# Mutating a nanobody against an antibiotic biosynthesis monooxygenase

The target is an antibiotic biosynthesis monooxygenase from an unclassified Thalassotalea, possibly just one domain of it: MTITRVNHLKAADGKQQQMFNFLTELKNYIANSPGCVECQLLRNQDNDCAFVVIELWQDVESHRASLANFPQEDMQAAMSLFGEPPSGAYYQTID

The starting binder is a nanobody (VHH): DVQLQASGGGSVQAGGSLRLSCVASQNTSFSFTEGWYRQVPGSQRERVALIIAGRIFLAGSVEGRFTISRDNAKNSIYLQMNNLKPEDSAVYYCRAFFGSIYWGQGTQVTVSS

Co-folded model of the target and the binder:
């Protein structure tokens, strides 16, 4: 029924505070998107440039709609904060 | 309803200055990603300045001449345009993102030689 999205994001050197600010606002956007059940922003305890966003969605389509709704030009401009391309995948809960 | 109201356009000689303002209604906010765009007839709308979570991005053609700012208390953004050139002549639009994209109506800037 629900699906988990896990995204890994890494700030460029010296951009970790700006990345933190950006991801905090992005988390608020995600959490208020239709079909989002929960959203957590994590920072690696040993590397303050490394972040994880864990998102619980009602379905994959809801997550895809949230991506399509976000202004692509703004995300492209924000890519200068990233030290490497972000990555992510969908996960099912194993009971 | 109009969610963003832009103002401050006008005519000015080259080298002059103008300050554009954009006020958001209570149902829209300048809090995450917002900015100014411009359009010359027959061309696509181009980005002039953005604020993304407090970080400022300026188009190369306006860097050093234009400044974007935000006043959260007035729910407004501004574009200070200094040392204006004829090629800056365009209709200027403000934009906000608050769940959806919102555009202001344009304000004309005309810079004469």

The site is mostly helical. On the target, it includes a hydrophobic patch (Phe22, Leu26, Tyr29), a loop (Phe70, Pro71), two acids (Glu73, Asp74) and a nonpolar stretch (Ala77, Ala78, Leu81). Residues are numbered sequentially along each chain, not by an antibody scheme.

All structures and effects on binding are computed, not measured. Each trial mutates the binder and is compared with the parent sequence, the best design up to that point.

1. What does F30H do in CDR1? The binder's Phe30 has no consistent contact with the target. The mutation is predicted to be harmful, and the variant cannot be placed reliably. Contacts do not explain this, though the phenyl ring may support the loop in a way that the more polar histidine cannot.

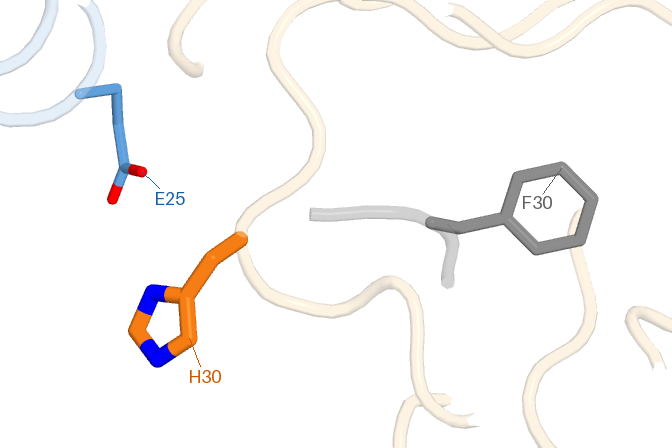
F30H overlaid on the parent's pose near target Glu25, with the old side chain gray, the new one orange and the target blue. In every panel, a dashed line is a polar contact in that particular model; the text goes by what most predictions agree on, which may be fewer bonds.

2. How does I101F fare in CDR3? Ile101 rests against the target's Pro71. The variant is a poorer predicted binder, with an uncertain pose. Aromatic rings often stack well on proline, but this space may suit only a more compact side chain.

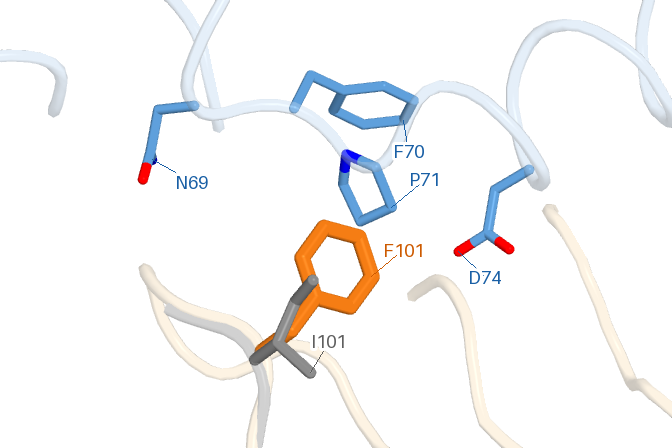
I101F on the parent's pose, with target Asn69, Phe70, Pro71 and Asp74.

3. What follows from L50V in CDR2? Leu50 only grazes the target's Asp74 and Ala77. Predicted binding is weaker, and no dependable complex emerges. Valine is shorter and branches nearer the backbone, so it may leave a gap at the interface or within the nanobody.

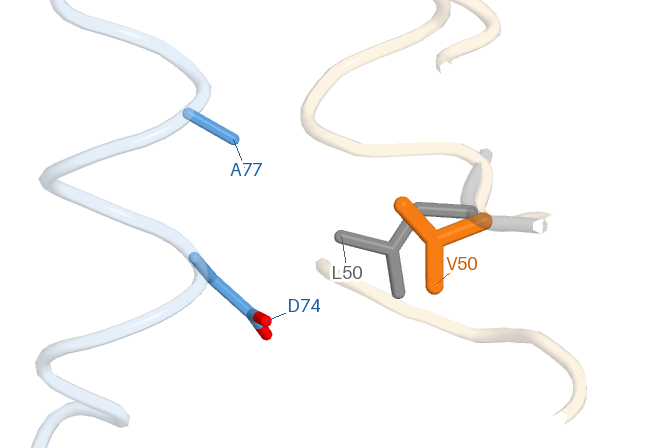
L50V superimposed on the parent's pose, beside target Asp74 and Ala77.

4. Does R95K matter in CDR3? Arg95 forms a salt bridge with the target's Asp74. The predicted effect is negative, and the binding mode becomes unclear. Lysine keeps the positive charge, so the reach and multiple hydrogen-bond donors of arginine's guanidinium group probably matter too.

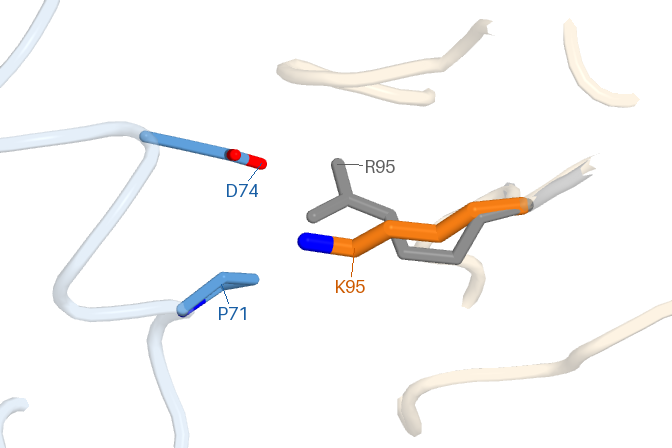
R95K laid onto the parent's pose, with target Pro71 and Asp74.

5. What happens with F97M? Phe97, in CDR3, nestles among the target's Tyr29, Phe70 and Pro71. This mutation is predicted to be harmful, leaving no trustworthy pose. Methionine is hydrophobic but flexible, and likely lacks the broad, flat face that suits these three rings.

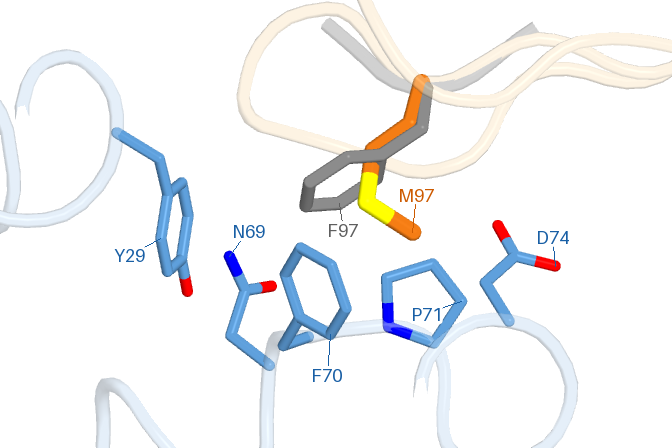
F97M on the parent's pose, among target Tyr29, Asn69, Phe70, Pro71 and Asp74.

6. How does F32N affect CDR1? Phe32 lies against the target's Phe22, Glu25, Leu26 and Phe70. The result is a poorer predicted binder whose position is unresolved. A small polar amide would cover little of this largely hydrophobic patch and would be costly to bury.

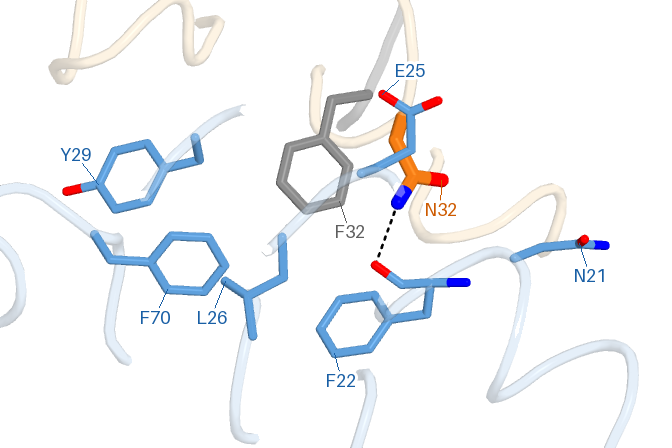
F32N with target Asn21, Phe22, Glu25, Leu26, Tyr29 and Phe70.

7. What about F97H? It puts a different aromatic ring where Phe97 meets the target's Tyr29, Phe70 and Pro71. Predicted binding is weaker, with no reliable placement. Taken with methionine, the smaller, more polar histidine suggests that this position needs both a ring and strong hydrophobicity.

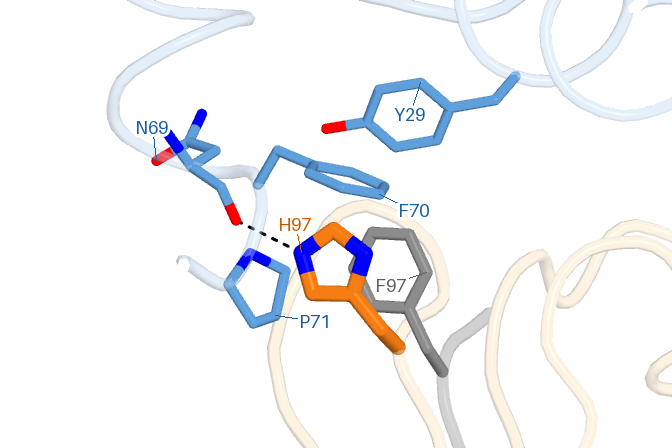
F97H beside target Tyr29, Asn69, Phe70 and Pro71.

8. What is the effect of F57W in CDR2? Phe57 covers the target's Ala77. The predicted effect is negative, and the arrangement of the complex is in doubt. Alanine lets a ring sit close to the helix, and the larger indole may not fit the same way.

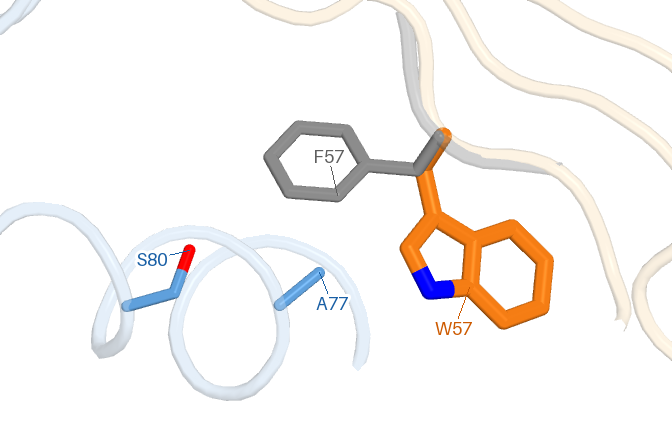
F57W overlaid on the parent's pose, near target Ala77 and Ser80.

9. How does F32V compare with the parent sequence? It places an aliphatic side chain where Phe32 touches the target's Phe22, Glu25, Leu26 and Phe70. The variant is a poorer predicted binder and lacks a well-defined pose. Since nonpolar valine also falls short, size or aromatic shape seems to matter here.

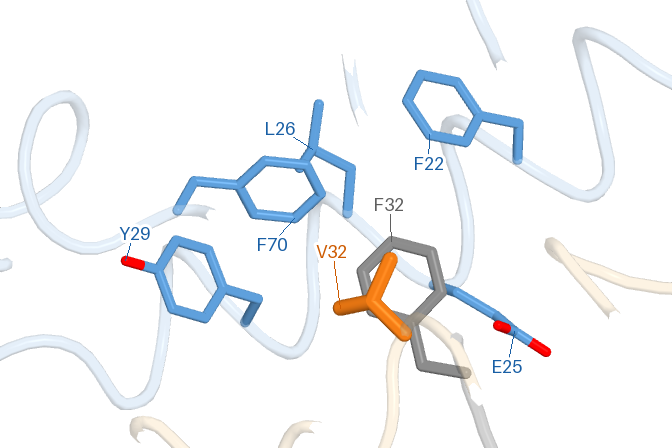
F32V facing target Phe22, Glu25, Leu26, Tyr29 and Phe70.

10. What does G99N do in CDR3? The backbone of Gly99 forms a hydrogen bond with the target's Asn69. The mutation is predicted to be helpful, and this variant becomes the parent sequence. Asn99 keeps the backbone bond. Elsewhere, the binder's Phe32 now reaches target Tyr29, and its Arg47 bonds to the backbone of target Glu73. The new side chain adds no contact itself, so it may act by steadying the loop: asparagine tolerates many of glycine's turn shapes while being less flexible.

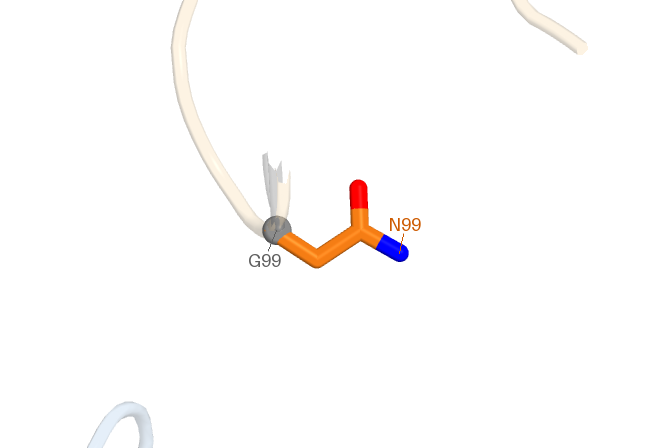
G99N, with no target residue close enough to be drawn.

11. What comes of I52L in CDR2? Ile52 touches the target's Phe22 and Asp74. The swap is predicted to be harmless but no real improvement, so it is not kept. Leu52 retains both contacts and adds target Ala78, while the binder's Leu50 loses its contact with Asp74. The two isomers appear to fill the space about equally well.

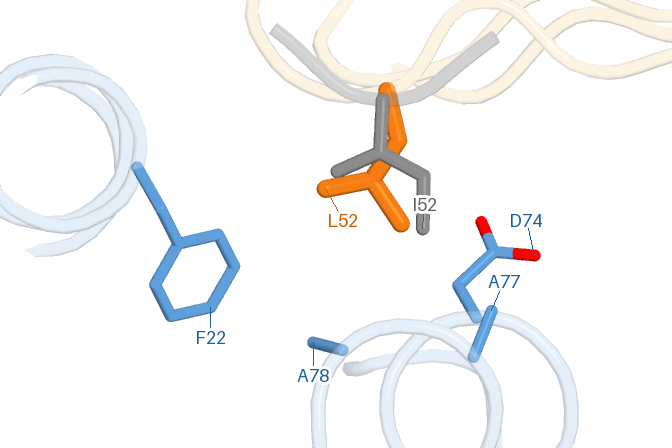
I52L with target Phe22, Asp74, Ala77 and Ala78.

12. And I52F? This puts a ring where Ile52 meets the target's Phe22 and Asp74. Predicted binding is much weaker, and no convincing pose is found. Because leucine is tolerated, the likely problem is the ring's bulk and rigidity in a space sized for an aliphatic chain.

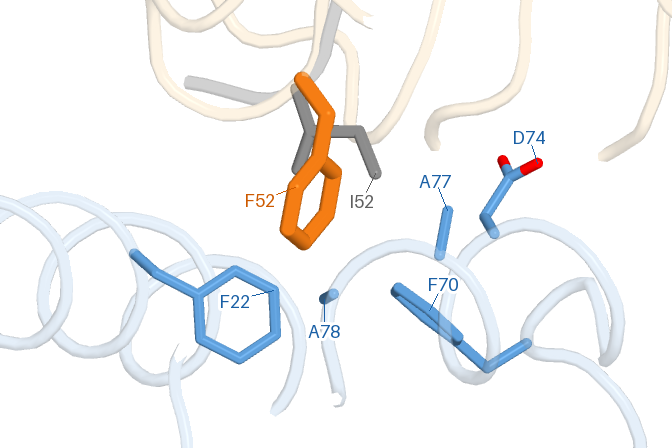
I52F on the parent's pose, among target Phe22, Phe70, Asp74, Ala77 and Ala78.

13. How does F32T fare? In the current parent sequence, Phe32 contacts the target's Phe22, Glu25, Leu26, Tyr29 and Phe70. The predicted effect is strongly negative, with the pose left uncertain. Asparagine, valine and threonine differ in polarity, but all are small and lack a ring, so probably none can span the patch.

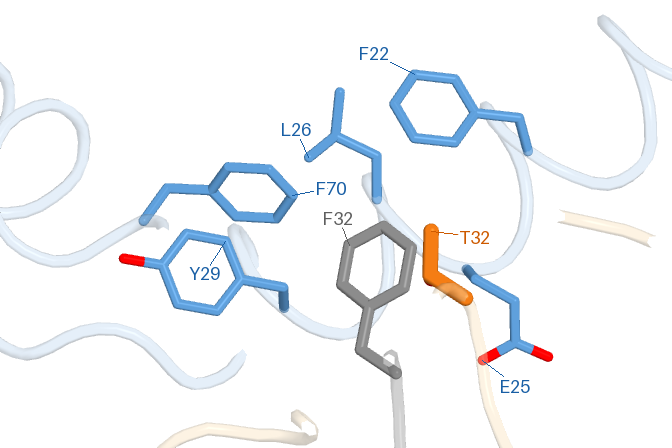
F32T with target Phe22, Glu25, Leu26, Tyr29 and Phe70.

14. What happens with N99L? Asn99 bonds to the target's Asn69 through its backbone. The variant is a far poorer predicted binder and cannot be positioned reliably. Leucine could in principle make the same bond, so contacts give no explanation. It may be less suited to a turn that accepts glycine and asparagine.

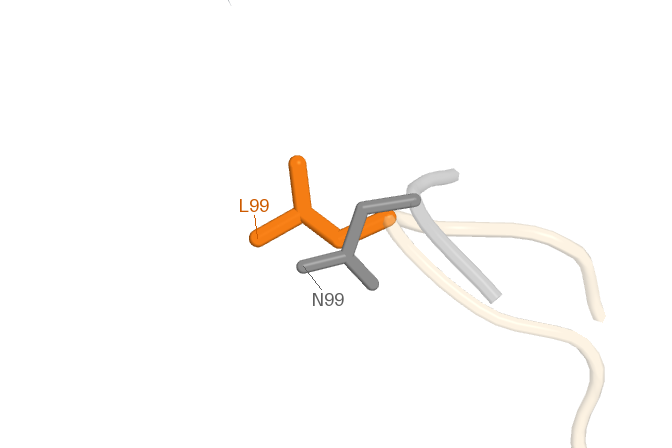
N99L laid onto the parent's pose, with no target residue near enough to show.

15. What does T33L do in CDR1? Thr33 sits against the target's Asp74 and forms a hydrogen bond with it. The mutation is predicted to be very harmful, and the binding mode is unresolved. Leucine has no hydroxyl to offer, and it would probably crowd the carboxylate with a nonpolar group.

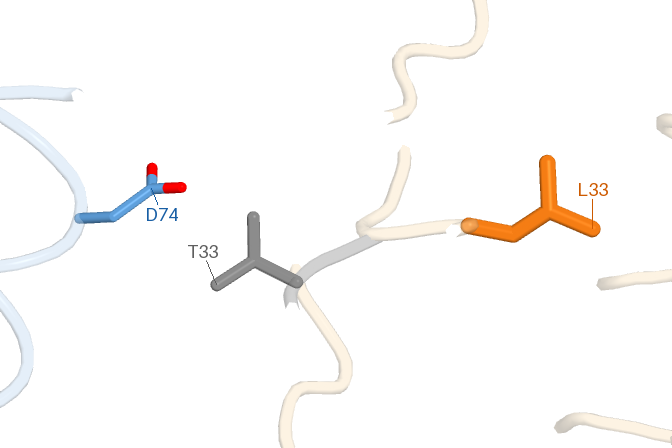
T33L overlaid on the parent's pose, next to target Asp74.

16. What is the effect of I101D? Ile101 provides a nonpolar contact for the target's Pro71. Predicted binding is much weaker, with no dependable pose. Aspartate gives up that surface and brings negative charge toward an acidic region. Together with the phenylalanine result, this suggests a need for a medium-sized aliphatic residue.

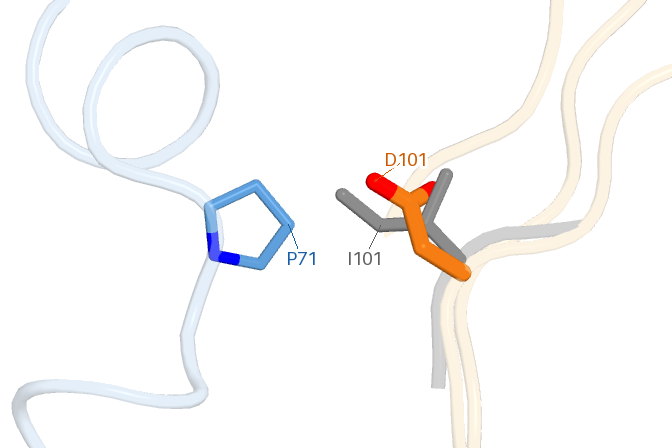
I101D on the parent's pose, beside target Pro71.

17. How does R95Y turn out? In this parent sequence, Arg95 forms salt bridges with both Glu73 and Asp74 of the target. The predicted effect is strongly negative, and the variant's placement is unclear. Tyrosine can donate a hydrogen bond but cannot balance the acids. Like lysine, it lacks the guanidinium group that seems to suit them.

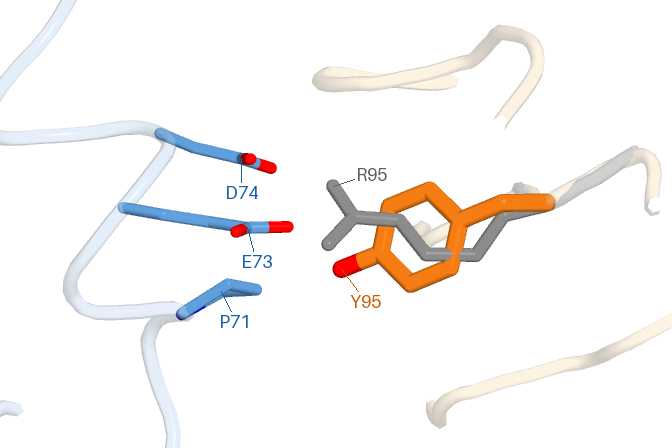
R95Y superimposed on the parent's pose, with target Pro71, Glu73 and Asp74.

18. What follows from S29A in CDR1? The binder's Ser29 makes no persistent contact with the target. The variant is a far better predicted binder and becomes the parent sequence, carrying G99N with it. Ala29 makes no persistent contact either, so the interface does not explain the gain. Removing the hydroxyl may favor a loop shape that presents the nearby Phe32 and Thr33 well.

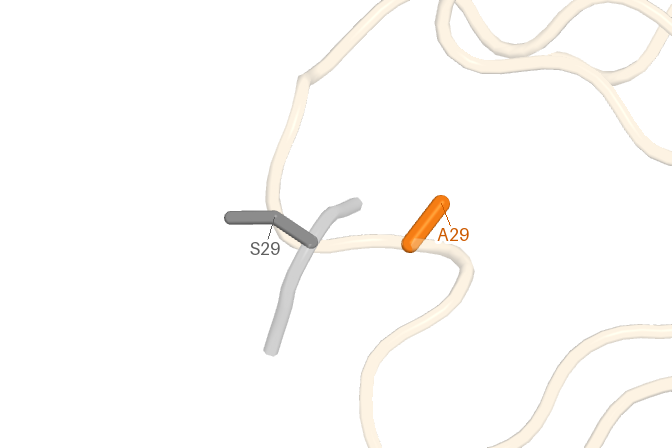
S29A, with the old binder laid onto the new pose and no target residue close enough to draw.

19. What does R55T do in CDR2? Arg55 lies against the target's Leu81, with its positive charge close to that of target Lys15. Predicted binding is much stronger, and the mutation is kept. Thr55 only brushes target Gln18 and Leu81, but the binder's Ala53 gains a contact with Asn21 and its Phe57 gains one with Leu81. Meanwhile, the binder's Arg47 and Arg95 lose their links to target Glu73. Removing a long side chain and its charge repulsion probably lets CDR2 settle better against the helices.

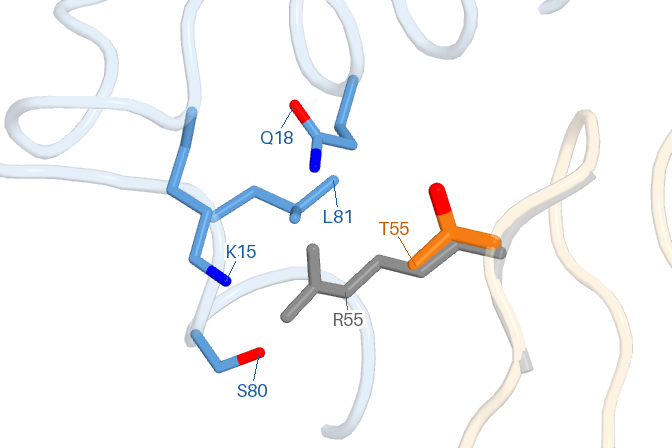
R55T with target Lys15, Gln18, Ser80 and Leu81.

The best design overall carries S29A/R55T/G99N. It is a far better predicted binder than the starting nanobody, and its interface is modelled with confidence.

Its sequence is: DVQLQASGGGSVQAGGSLRLSCVASQNTAFSFTEGWYRQVPGSQRERVALIIAGTIFLAGSVEGRFTISRDNAKNSIYLQMNNLKPEDSAVYYCRAFFNSIYWGQGTQVTVSS

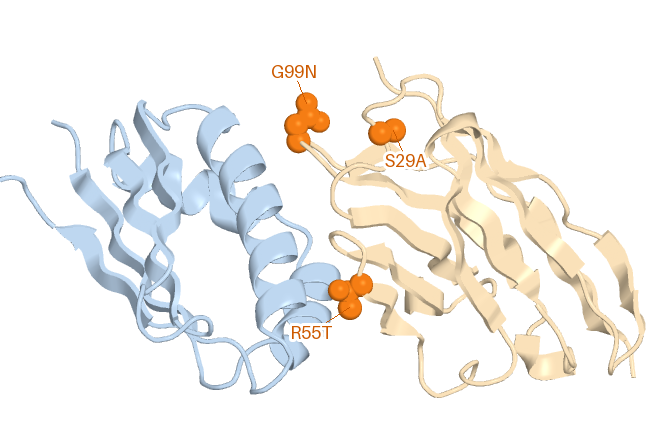
The final complex, with the target pale blue, the binder pale orange and the mutated side chains as orange spheres.

What does this target want from a binder? The predictions favor two phenylalanines over its hydrophobic surface. The binder's Phe32 spans target Phe22, Glu25, Leu26, Tyr29 and Phe70, while Phe97 meets Tyr29 and the loop from Asn69 to Pro71. The target's acids call for polar partners: Arg95 and Thr33 at Asp74, and the framework residue Tyr37, which is not varied here, at Glu73.

Around this core, the predictions favor closely fitted nonpolar side chains on the binder: Leu50, isoleucine or leucine at 52, Phe57 and Ile101. They also favor the small, neutral threonine at 55, near the target's Lys15. Loop residues with little or no side-chain contact matter as well, with Ala29, Phe30 and Asn99 preferred, possibly for the shapes they give the loops.

The changes to avoid, by these predictions, are smaller or more polar replacements for Phe32 and Phe97, and the loss of arginine at 95 or the hydroxyl at 33. Also disfavored are extra bulk at 52, 57 or 101, a shorter chain at 50, leucine at 99, positive charge at 55 and negative charge at 101.